The target was an alkyl sulfatase dimerisation domain-containing protein from Nitrospirota.

Target sequence: MAPALWGLLLVPLWGKQMETEDNVIDELVREIAGLIHEYPKVLERRAADIHASGKDPELAQTLVKAADTMRDSGNLYLTWARHYASVAAGNTDATSDEDETEDFDV

Starting antibody Fv, with VH and VL each numbered sequentially: VH: QITLKESGPTLVKPTQTLTLTCSFSGFSLSNLNVAVGWIRQPPGKALEWLALIDALNQKSHTTSLKTRLTISKDTSKNQVVLTMTNMDPVDTATYYCARLFRPPGASVPAFDIWGQGTTVTVSS VL: ELVLTQPPSVSAAPGQKVTISCSGSSSNPVGGDVSWYQQLPGTAPKLLIYDDNKRPSGIPDRFSGSKSGTSATLGITGLQTGDEADYYCGTDDVLDNRYVFGGGTELTVL

A model of the two together, with the target as the first chain:
């Protein structure tokens, strides 16, 4: 419906993209983080509307639990997305789940 | 029972490097919903978050101290280490390590278990 | 970058109610995701409220949390002298993958 607006959202990033592809991945992860945090809130608002109507209390309970499930799944997704954003930036620590450590015996 | 304990020197001289170890038990850094962080508090002042490390070795540091801080972990030993370079008297504070945990269904994690803290004085 | 603002101090008499606010910036508003920490004199902080209004085991129900728009509120009813402490709000800045504490609020029970 507003195709020019979509194009304008992408144009401001052109100058920064010439410096690093990591800006594109990092920005996408930030947008995904916002959506992942918003979606469960929409489910809860819908559950609250159903609860207030007095109709179908089982559906309202189902949507509240669904919101919790979507938070857990979404936050797991974000954990991996940030991990692979760091790998894509060439961070050598991000290709390992562990740092080198000294033996500690006390 | 979940515990964390800070260890390291309590007195350092200006320009020296501080190394603090957080030894913990009752949880593992192999859990993707858990991270360990460091927080400091100068005498009579507010809490200041310093750094965080998670199960995938993702690290974050407070912006103002990023060039001075290094955080690392040994998951098999249940230890996290903070190193802070070029210490100055203004860095005199109590240093805490704490577990950052996201419970099922929560949107944002919280520091749910704290160490007792270790007081570090930076003085000639 | 996210900054959390709290009043520096509040006070009330024993048995009264007090509220402590925590406000974020307009560019990164605070939601119901704020946690609250209590720090009694000479001790480490303790988690008091998480996930908007949830209490860890052992926290009495006279401690409550709520939210509106860009701010969160800690409520304490039935004030006791043992509640004299510093109170901090904190949140995970999910967009920048950091943690942020408020400046703290000193509660005095007169």
């Amino acid at each position: 419906m507003a195709p020019a607006l979509w194009g304008l959202l992408l144009v401001p990033l052109w100058g920064k993209q010439m410096e690093t592809e990591d800006n594109v991945i990092d920005e996408l992860v930030r947008e995904i983080a916002g959506l992942i945090h918003e979606y469960p809130k929409v489910l809860e608002r819908r559950a609250a509307d159903i609860h207030a109507s007095g109709k179908d209390p089982e559906l309202a309970q189902t949507l509240v639990k669904a919101a919790d499930t979507m938070r857990d799944s979404g936050n797991l997704y974000l954990t991996w997305a940030r991990h692979y954003a760091s790998v894509a930036a060439g961070n050598t620590d991000a290709t390992s789940d562990e740092d080198e450590t000294e033996d500690f015996d006390v | 029972q979940i515990t964390l304990k800070e260890s390291g020197p309590t007195l350092v001289k200006p320009t020296q490097t501080l190394t603090l170890t957080c030894s913990f038990s009752g949880f593992s850094l192999s859990n993707l919903n858990v991270a360990v962080g460091w927080i400091r508090q100068p005498p009579g002042k507010a809490l200041e978050w310093l750094a965080l490390i998670d199960a995938l070795n993702q690290k974050s540091h407070t912006t103002s101290l990023k060039t001075r801080l290094t955080i690392s972990k040994d998951t098999s030993k249940n230890q996290v280490v903070l190193t802070m370079t070029n210490m100055d008297p203004v860095d005199t504070a109590t240093y805490y390590c704490a577990r950052l945990f996201r419970p099922p269904g929560a949107s944002v994690p919280a520091f749910d278990i704290w160490g007792q803290g270790t007081t570090v004085t930076v003085s000639s | 970058e996210l900054v959390l603002t709290q009043p520096p101090s509040v006070s009330a008499a024993p048995g009264q109610k007090v509220t402590i606010s925590c406000s974020g910036s307009s560019s990164n508003p605070v939601g119901g995701d704020v946690s609250w920490y209590q720090q009694l004199p000479g001790t480490a902080p303790k988690l008091l409220i998480y996930d908007d209004n949830k209490r860890p085991s052992g926290i009495p129900d006279r401690f409550s949390g709520s939210k509106s728009g860009t701010s969160a509120t800690l409520g304490i009813t039935g004030l006791q002298t043992g509640d004299e402490a510093d109170y901090y709000c904190g949140t995970d800045d999910v967009l920048d993958n950091r943690y942020v504490f408020g400046g703290g609020t000193e509660l005095t029970v007169l």

All structures were predicted, and all outcomes came from comparing modelled interfaces rather than from measurement.

## Variant 1

VH L32→V and VH P103→R replaced a leucine resting against target W80 and a proline grazing target D72. The substitutions were predicted to be about neutral for affinity, and the starting design remained the incumbent. VH V32 only brushed target L76 and T79, while VH R103 formed no salt bridge with target D72.

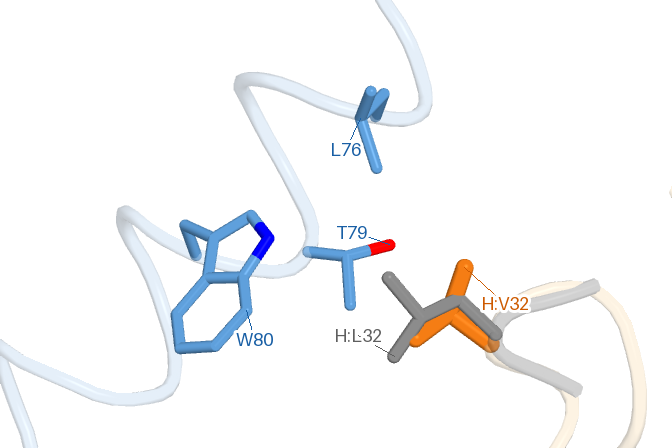
VH L32→V beside target L76, T79 and W80, with the old side chain gray, the new one orange and target residues blue. The close-ups each come from a single predicted structure, whose polar contacts are dashed; the text follows the consensus of the predictions, so the two can differ.

## Variant 2

VH R102→W replaced a CDR-H3 arginine lying against target N75. In the model, this mutant looked like a large step backward and was discarded. It could not be placed reliably on the target, perhaps because a rigid indole fits poorly where a flexible, polar side chain sat.

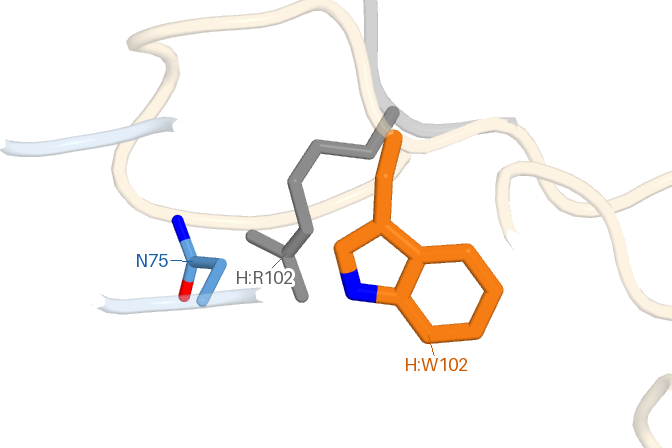
VH R102→W near target N75, with the variant overlaid on the earlier design's pose.

## Variant 3

VH L56→S shortened a CDR-H2 residue contacting target T79, W80 and H83, and VL G31→S changed a CDR-L1 glycine with no persistent contact. Tighter binding was computed, and the pair entered the incumbent. VH S56 lay against target H83 with a backbone hydrogen bond. VL S31 remained unengaged, but nearby VL V30 met target H37, and target K41 gained a salt bridge with VL D33 and a hydrogen bond to the VL P29 backbone. Either mutation could have helped CDR-L1 settle.

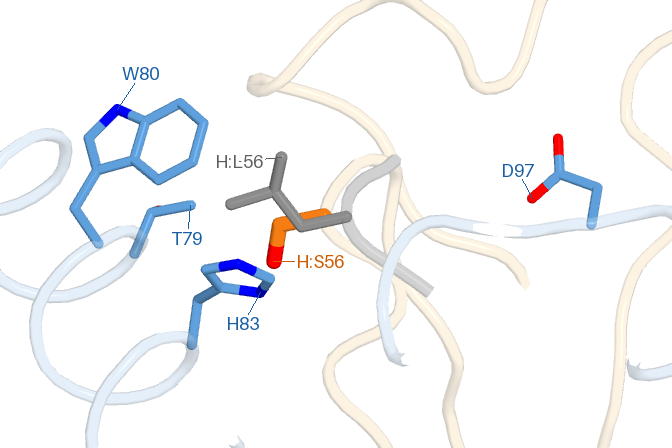
VH L56→S with target T79, W80, H83 and D97.

## Variant 4

VH Q58→V replaced a glutamine against target R82; VL P29→K removed a proline that contacted target E38 and hydrogen-bonded to K41. Binding was expected to be essentially unchanged, and neither was kept. In a shifted pose, VH V58 reached target R82 and H83, whereas VL K29 had no lasting partner. New polar contacts, including a salt bridge from VH K59 to target D97, may have offset the loss.

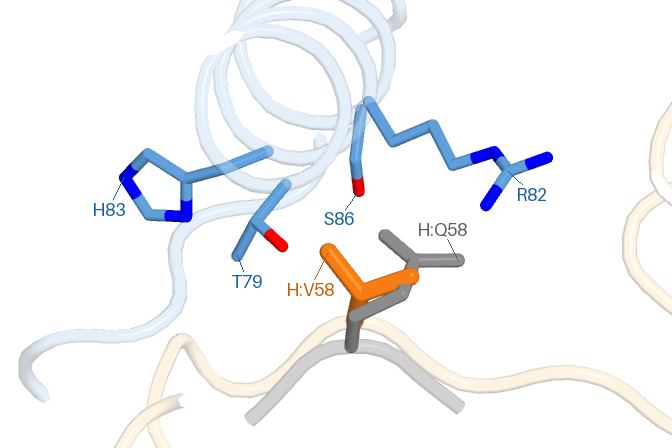
VH Q58→V with target T79, R82, H83 and S86.

## Variant 5

VH D54→F and VH V108→W altered residues in marginal contact with target T79 and H37, respectively. The substitutions greatly reduced predicted affinity and were dropped. No dependable binding geometry emerged; one or both aromatic rings may have lacked room.

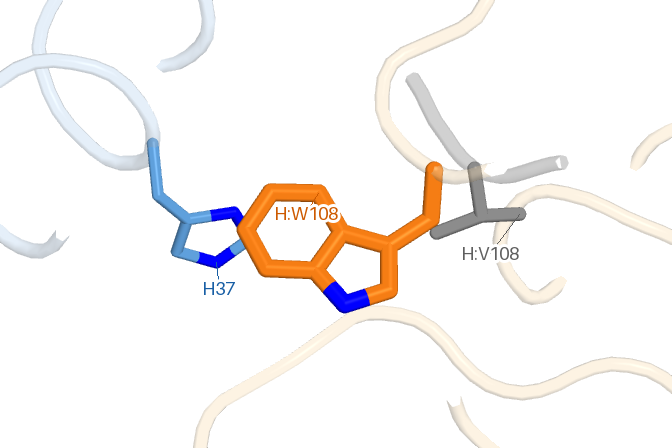
VH V108→W with target H37.

## Variant 6

VH R102→G removed the side chain against target N75, and VL N97→R replaced a CDR-L3 asparagine against target R82. The modelled mutant looked far weaker, leaving the incumbent in place. Its placement was uncertain, but loss of the arginine contact and repulsion from target R82 were both plausible causes.

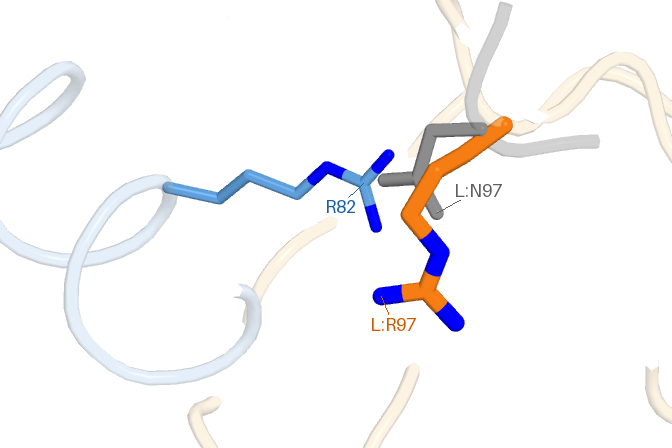
VL N97→R with target R82.

## Variant 7

VH N57→W enlarged a residue skimming target T95 and E100, while VL D33→Y removed the salt bridge to target K41. Much weaker binding was computed, and the pair was rejected. The model settled on no reliable pose, so the lost charge and added bulk remained only candidate explanations.

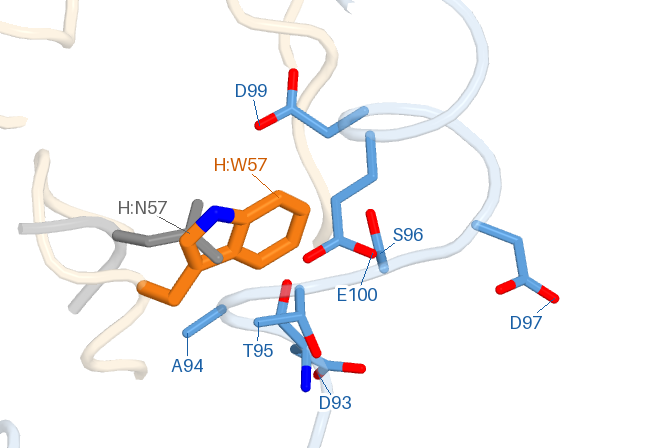
VH N57→W with target residues including D93, T95, D97 and E100.

## Variant 8

VL D33→S and VL N97→D changed the salt-bridge partner of target K41 and the asparagine against target R82. They were expected to weaken binding severely and were not retained. The complex could not be modelled with confidence. Shared with variant 7, loss of VL D33 was a likely contributor, although it was never tested alone.

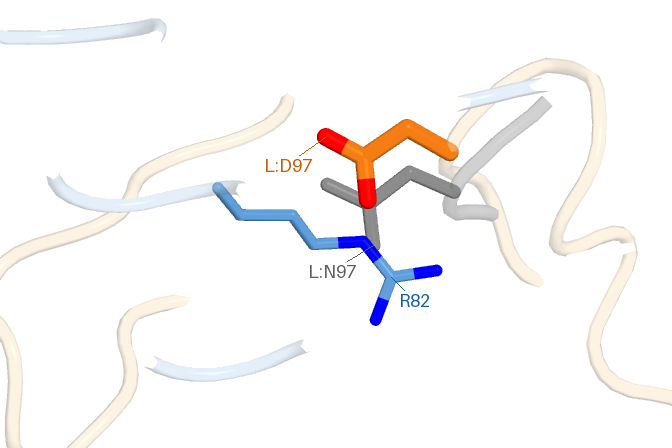
VL N97→D with target R82.

## Variant 9

VL G32→F added a ring at a CDR-L1 position without consistent target contact. The substitution enhanced predicted affinity and was carried forward. VL F32 only grazed target H37, but the pose shifted: VH L32 met target L76, VH R102 hydrogen-bonded to target N75, and the VL S31 backbone bonded to target E38. Target K41 lost its bond to VL P29 but also its proximity to the like-charged VL K67. The benefit therefore seemed indirect, possibly from a less flexible loop reseating the Fv.

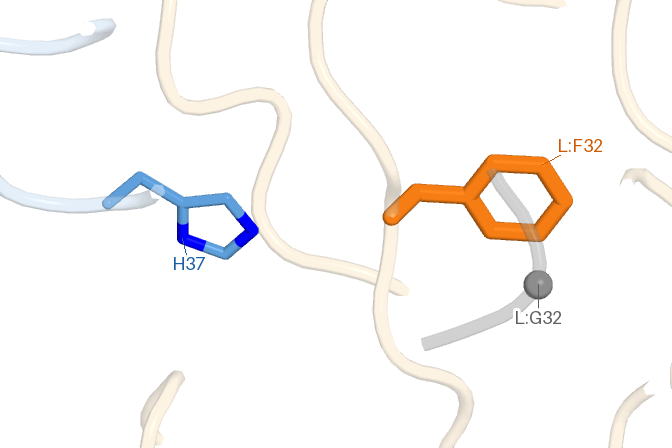
VL G32→F near target H37, with the earlier binder overlaid on the variant's pose.

## Variant 10

VH R102→K and VL N97→M replaced residues hydrogen-bonded to target N75 and R82, respectively. By prediction, the mutant looked like a step backward and was set aside. VH K102 still lay against target N75 and VL M97 brushed target R82, but both bonds disappeared, as did VH L32 packing with target L76 and W80. New contacts elsewhere apparently did not compensate.

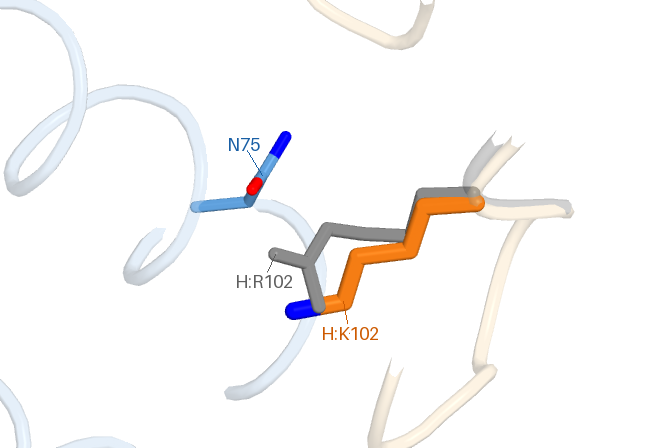
VH R102→K with target N75.

## Variant 11

VL D96→Q neutralised the CDR-L3 aspartate salt-bridged to target R30. The computation gave weaker binding, and the incumbent stood. VL Q96 scarcely reached target R30, suggesting that the ion pair was lost without a substantial contact to replace it.

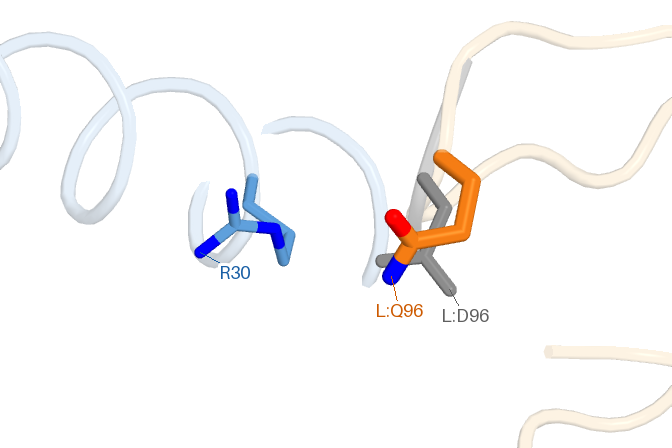
VL D96→Q with target R30.

## Variant 12

VL N97→Y replaced the asparagine that contacted and hydrogen-bonded to target R82. Expected binding was about the same, and the mutation was not adopted. The tyrosine lay against target R82 without the bond, implying that packing could suffice here.

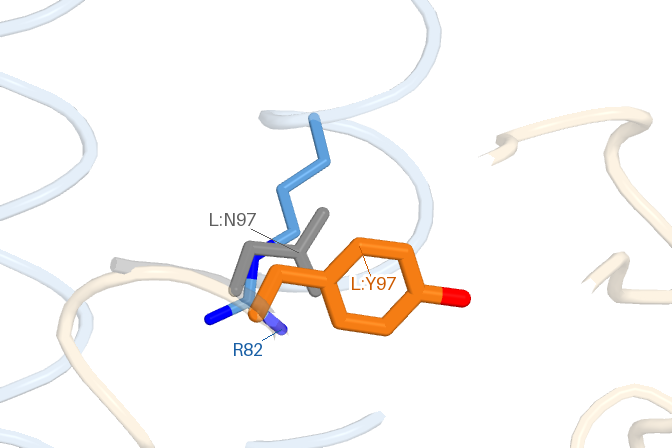
VL N97→Y with target R82.

## Variant 13

VH S30→R changed a CDR-H1 residue bonded backbone to backbone with target D105, and VL N97→S shortened the partner of target R82. The substitutions were roughly neutral for predicted affinity and were not kept. VH R30 preserved the main-chain bond, which needs no particular side chain. VL S97 hardly met target R82, suggesting that this contact was dispensable.

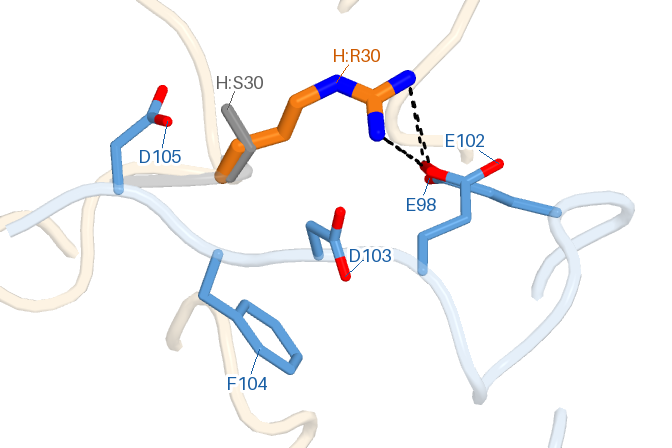
VH S30→R with target E98, E102, D103, F104 and D105.

## Variant 14

VH P104→Q replaced a proline grazing target D72, and VL L95→E a leucine against target R30. The mutant looked poorer in the model and was dropped. VH Q104 remained peripheral, while VL E95 lay against target G34 instead of pairing with target R30. Lost nonpolar packing or a loosened CDR-H3 could have been responsible.

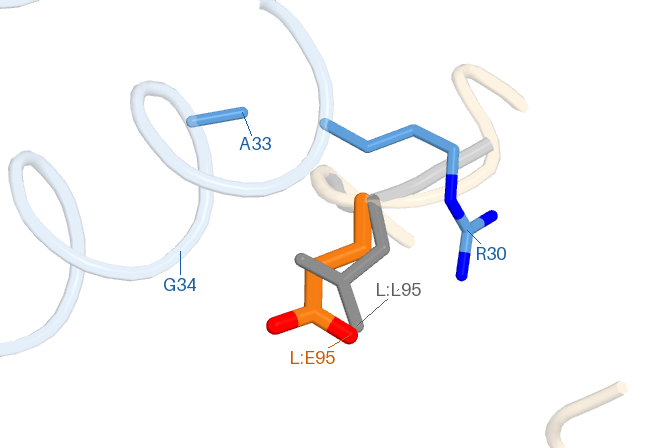
VL L95→E with target R30, A33 and G34.

## Variant 15

VH N33→E altered a residue brushing target V106; VL S31→F replaced a serine by then hydrogen-bonded to target H37, E38 and K41. Far weaker binding was computed, and both were rejected. VH E33 had no stable contact, and VL F31 covered target G34, H37 and E38 without hydrogen bonds. Losing that polar network was a plausible cause, as was adding a carboxylate near the target's acidic tail.

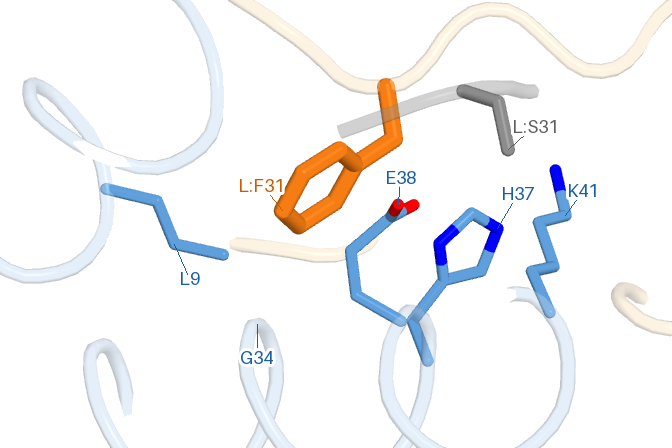
VL S31→F with target G34, H37, E38 and K41.

## Variant 16

VH Q58→V, at the glutamine against target R82, was combined with VL D96→Y, at the salt bridge to target R30. The pair was expected to strengthen binding and joined the incumbent. VH V58 contacted target R82 and H83, and VL Y96 lay against target R30. An aromatic face may replace the ion pair where glutamine could not. However, neither mutation was tested alone, and the valine had also appeared in a neutral pair.

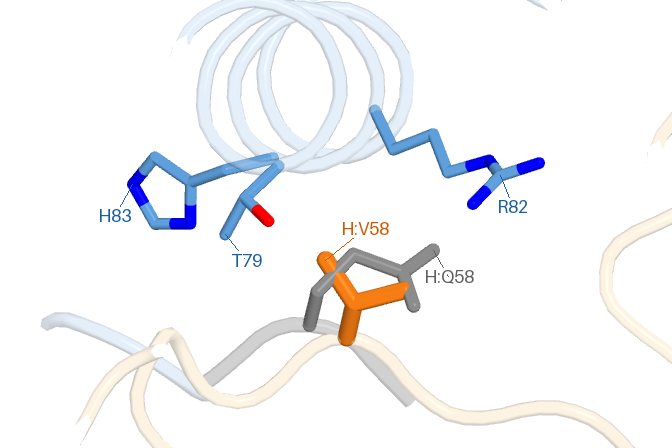
VH Q58→V with target T79, R82 and H83.

## Variant 17

VH R102→Q shortened the arginine hydrogen-bonded to target N75. The substitution reduced predicted affinity and was discarded. Glutamine only skimmed target N75, probably for lack of reach. VH A55 also lost contact with target F104, and VH K59 its salt bridge with target D93.

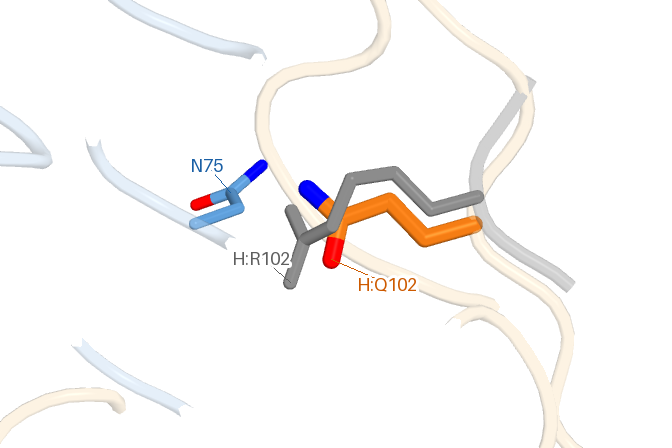
VH R102→Q with target N75.

## Variant 18

VH S30→D and VH R102→Y changed the hydrogen-bonding partners of target D105 and N75, respectively. The modelled mutant looked much weaker, and the incumbent was retained. VH Y102 scarcely met target N75, and both VH D30 and VH L32 lost their backbone bonds to target D105. Repulsion from the acidic tail may have compounded the loss of arginine.

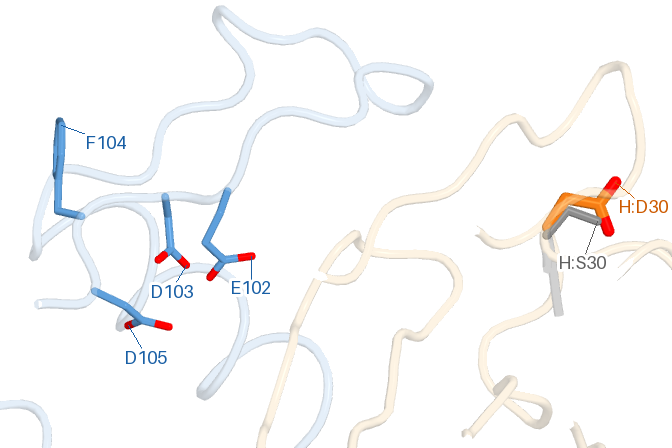
VH S30→D with target E102, D103, F104 and D105.

## Design and target preferences

Variant 16 ranked highest, with predicted binding far better than that of the starting design. It carried VH L56→S and Q58→V, together with VL G31→S, G32→F and D96→Y.

Final sequence: VH: QITLKESGPTLVKPTQTLTLTCSFSGFSLSNLNVAVGWIRQPPGKALEWLALIDASNVKSHTTSLKTRLTISKDTSKNQVVLTMTNMDPVDTATYYCARLFRPPGASVPAFDIWGQGTTVTVSS VL: ELVLTQPPSVSAAPGQKVTISCSGSSSNPVSFDVSWYQQLPGTAPKLLIYDDNKRPSGIPDRFSGSKSGTSATLGITGLQTGDEADYYCGTDDVLYNRYVFGGGTELTVL

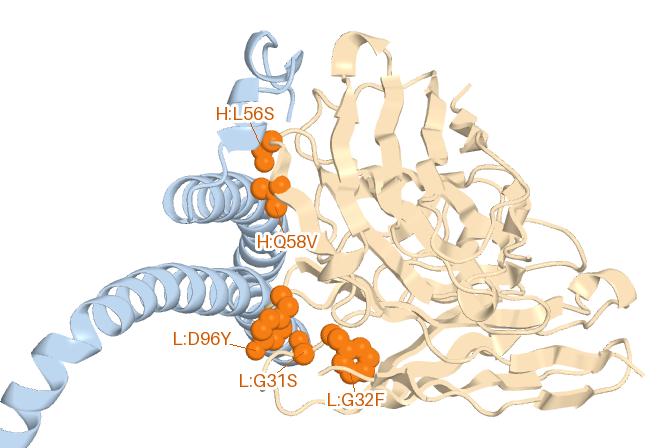
The final complex, with the target pale blue, the binder pale orange and side chains differing from the start as orange spheres.

In VH, the predictions favored arginine at 102, long enough to hydrogen-bond to target N75. VH L32 covered the hydrophobic target residues L76, W80 and F104, although valine was tolerated in an early pair, and the backbones of VH 30 and 32 held target D105. A small serine at VH 56 and a nonpolar valine at VH 58 suited the surface around target H83, with VH K59 pairing with target D93.

In VL, the predictions favored a small hydrogen-bonding residue at 31 and an acid at 33, facing target H37, E38 and K41, with phenylalanine rather than glycine between them. Target R30 was best served by leucine at VL 95 and a substantial partner at VL 96, either aspartate or tyrosine. VL 97 was more permissive, accepting tyrosine or serine.

The predictions argued against replacing VH R102 or placing glutamine at VL 96. On the less certain evidence of paired mutations, they also disfavored removing VL D33, adding acids at VH 30, VH 33 or VL 95, and introducing bulky aromatics at VH 54, VH 57, VH 108 or VL 31.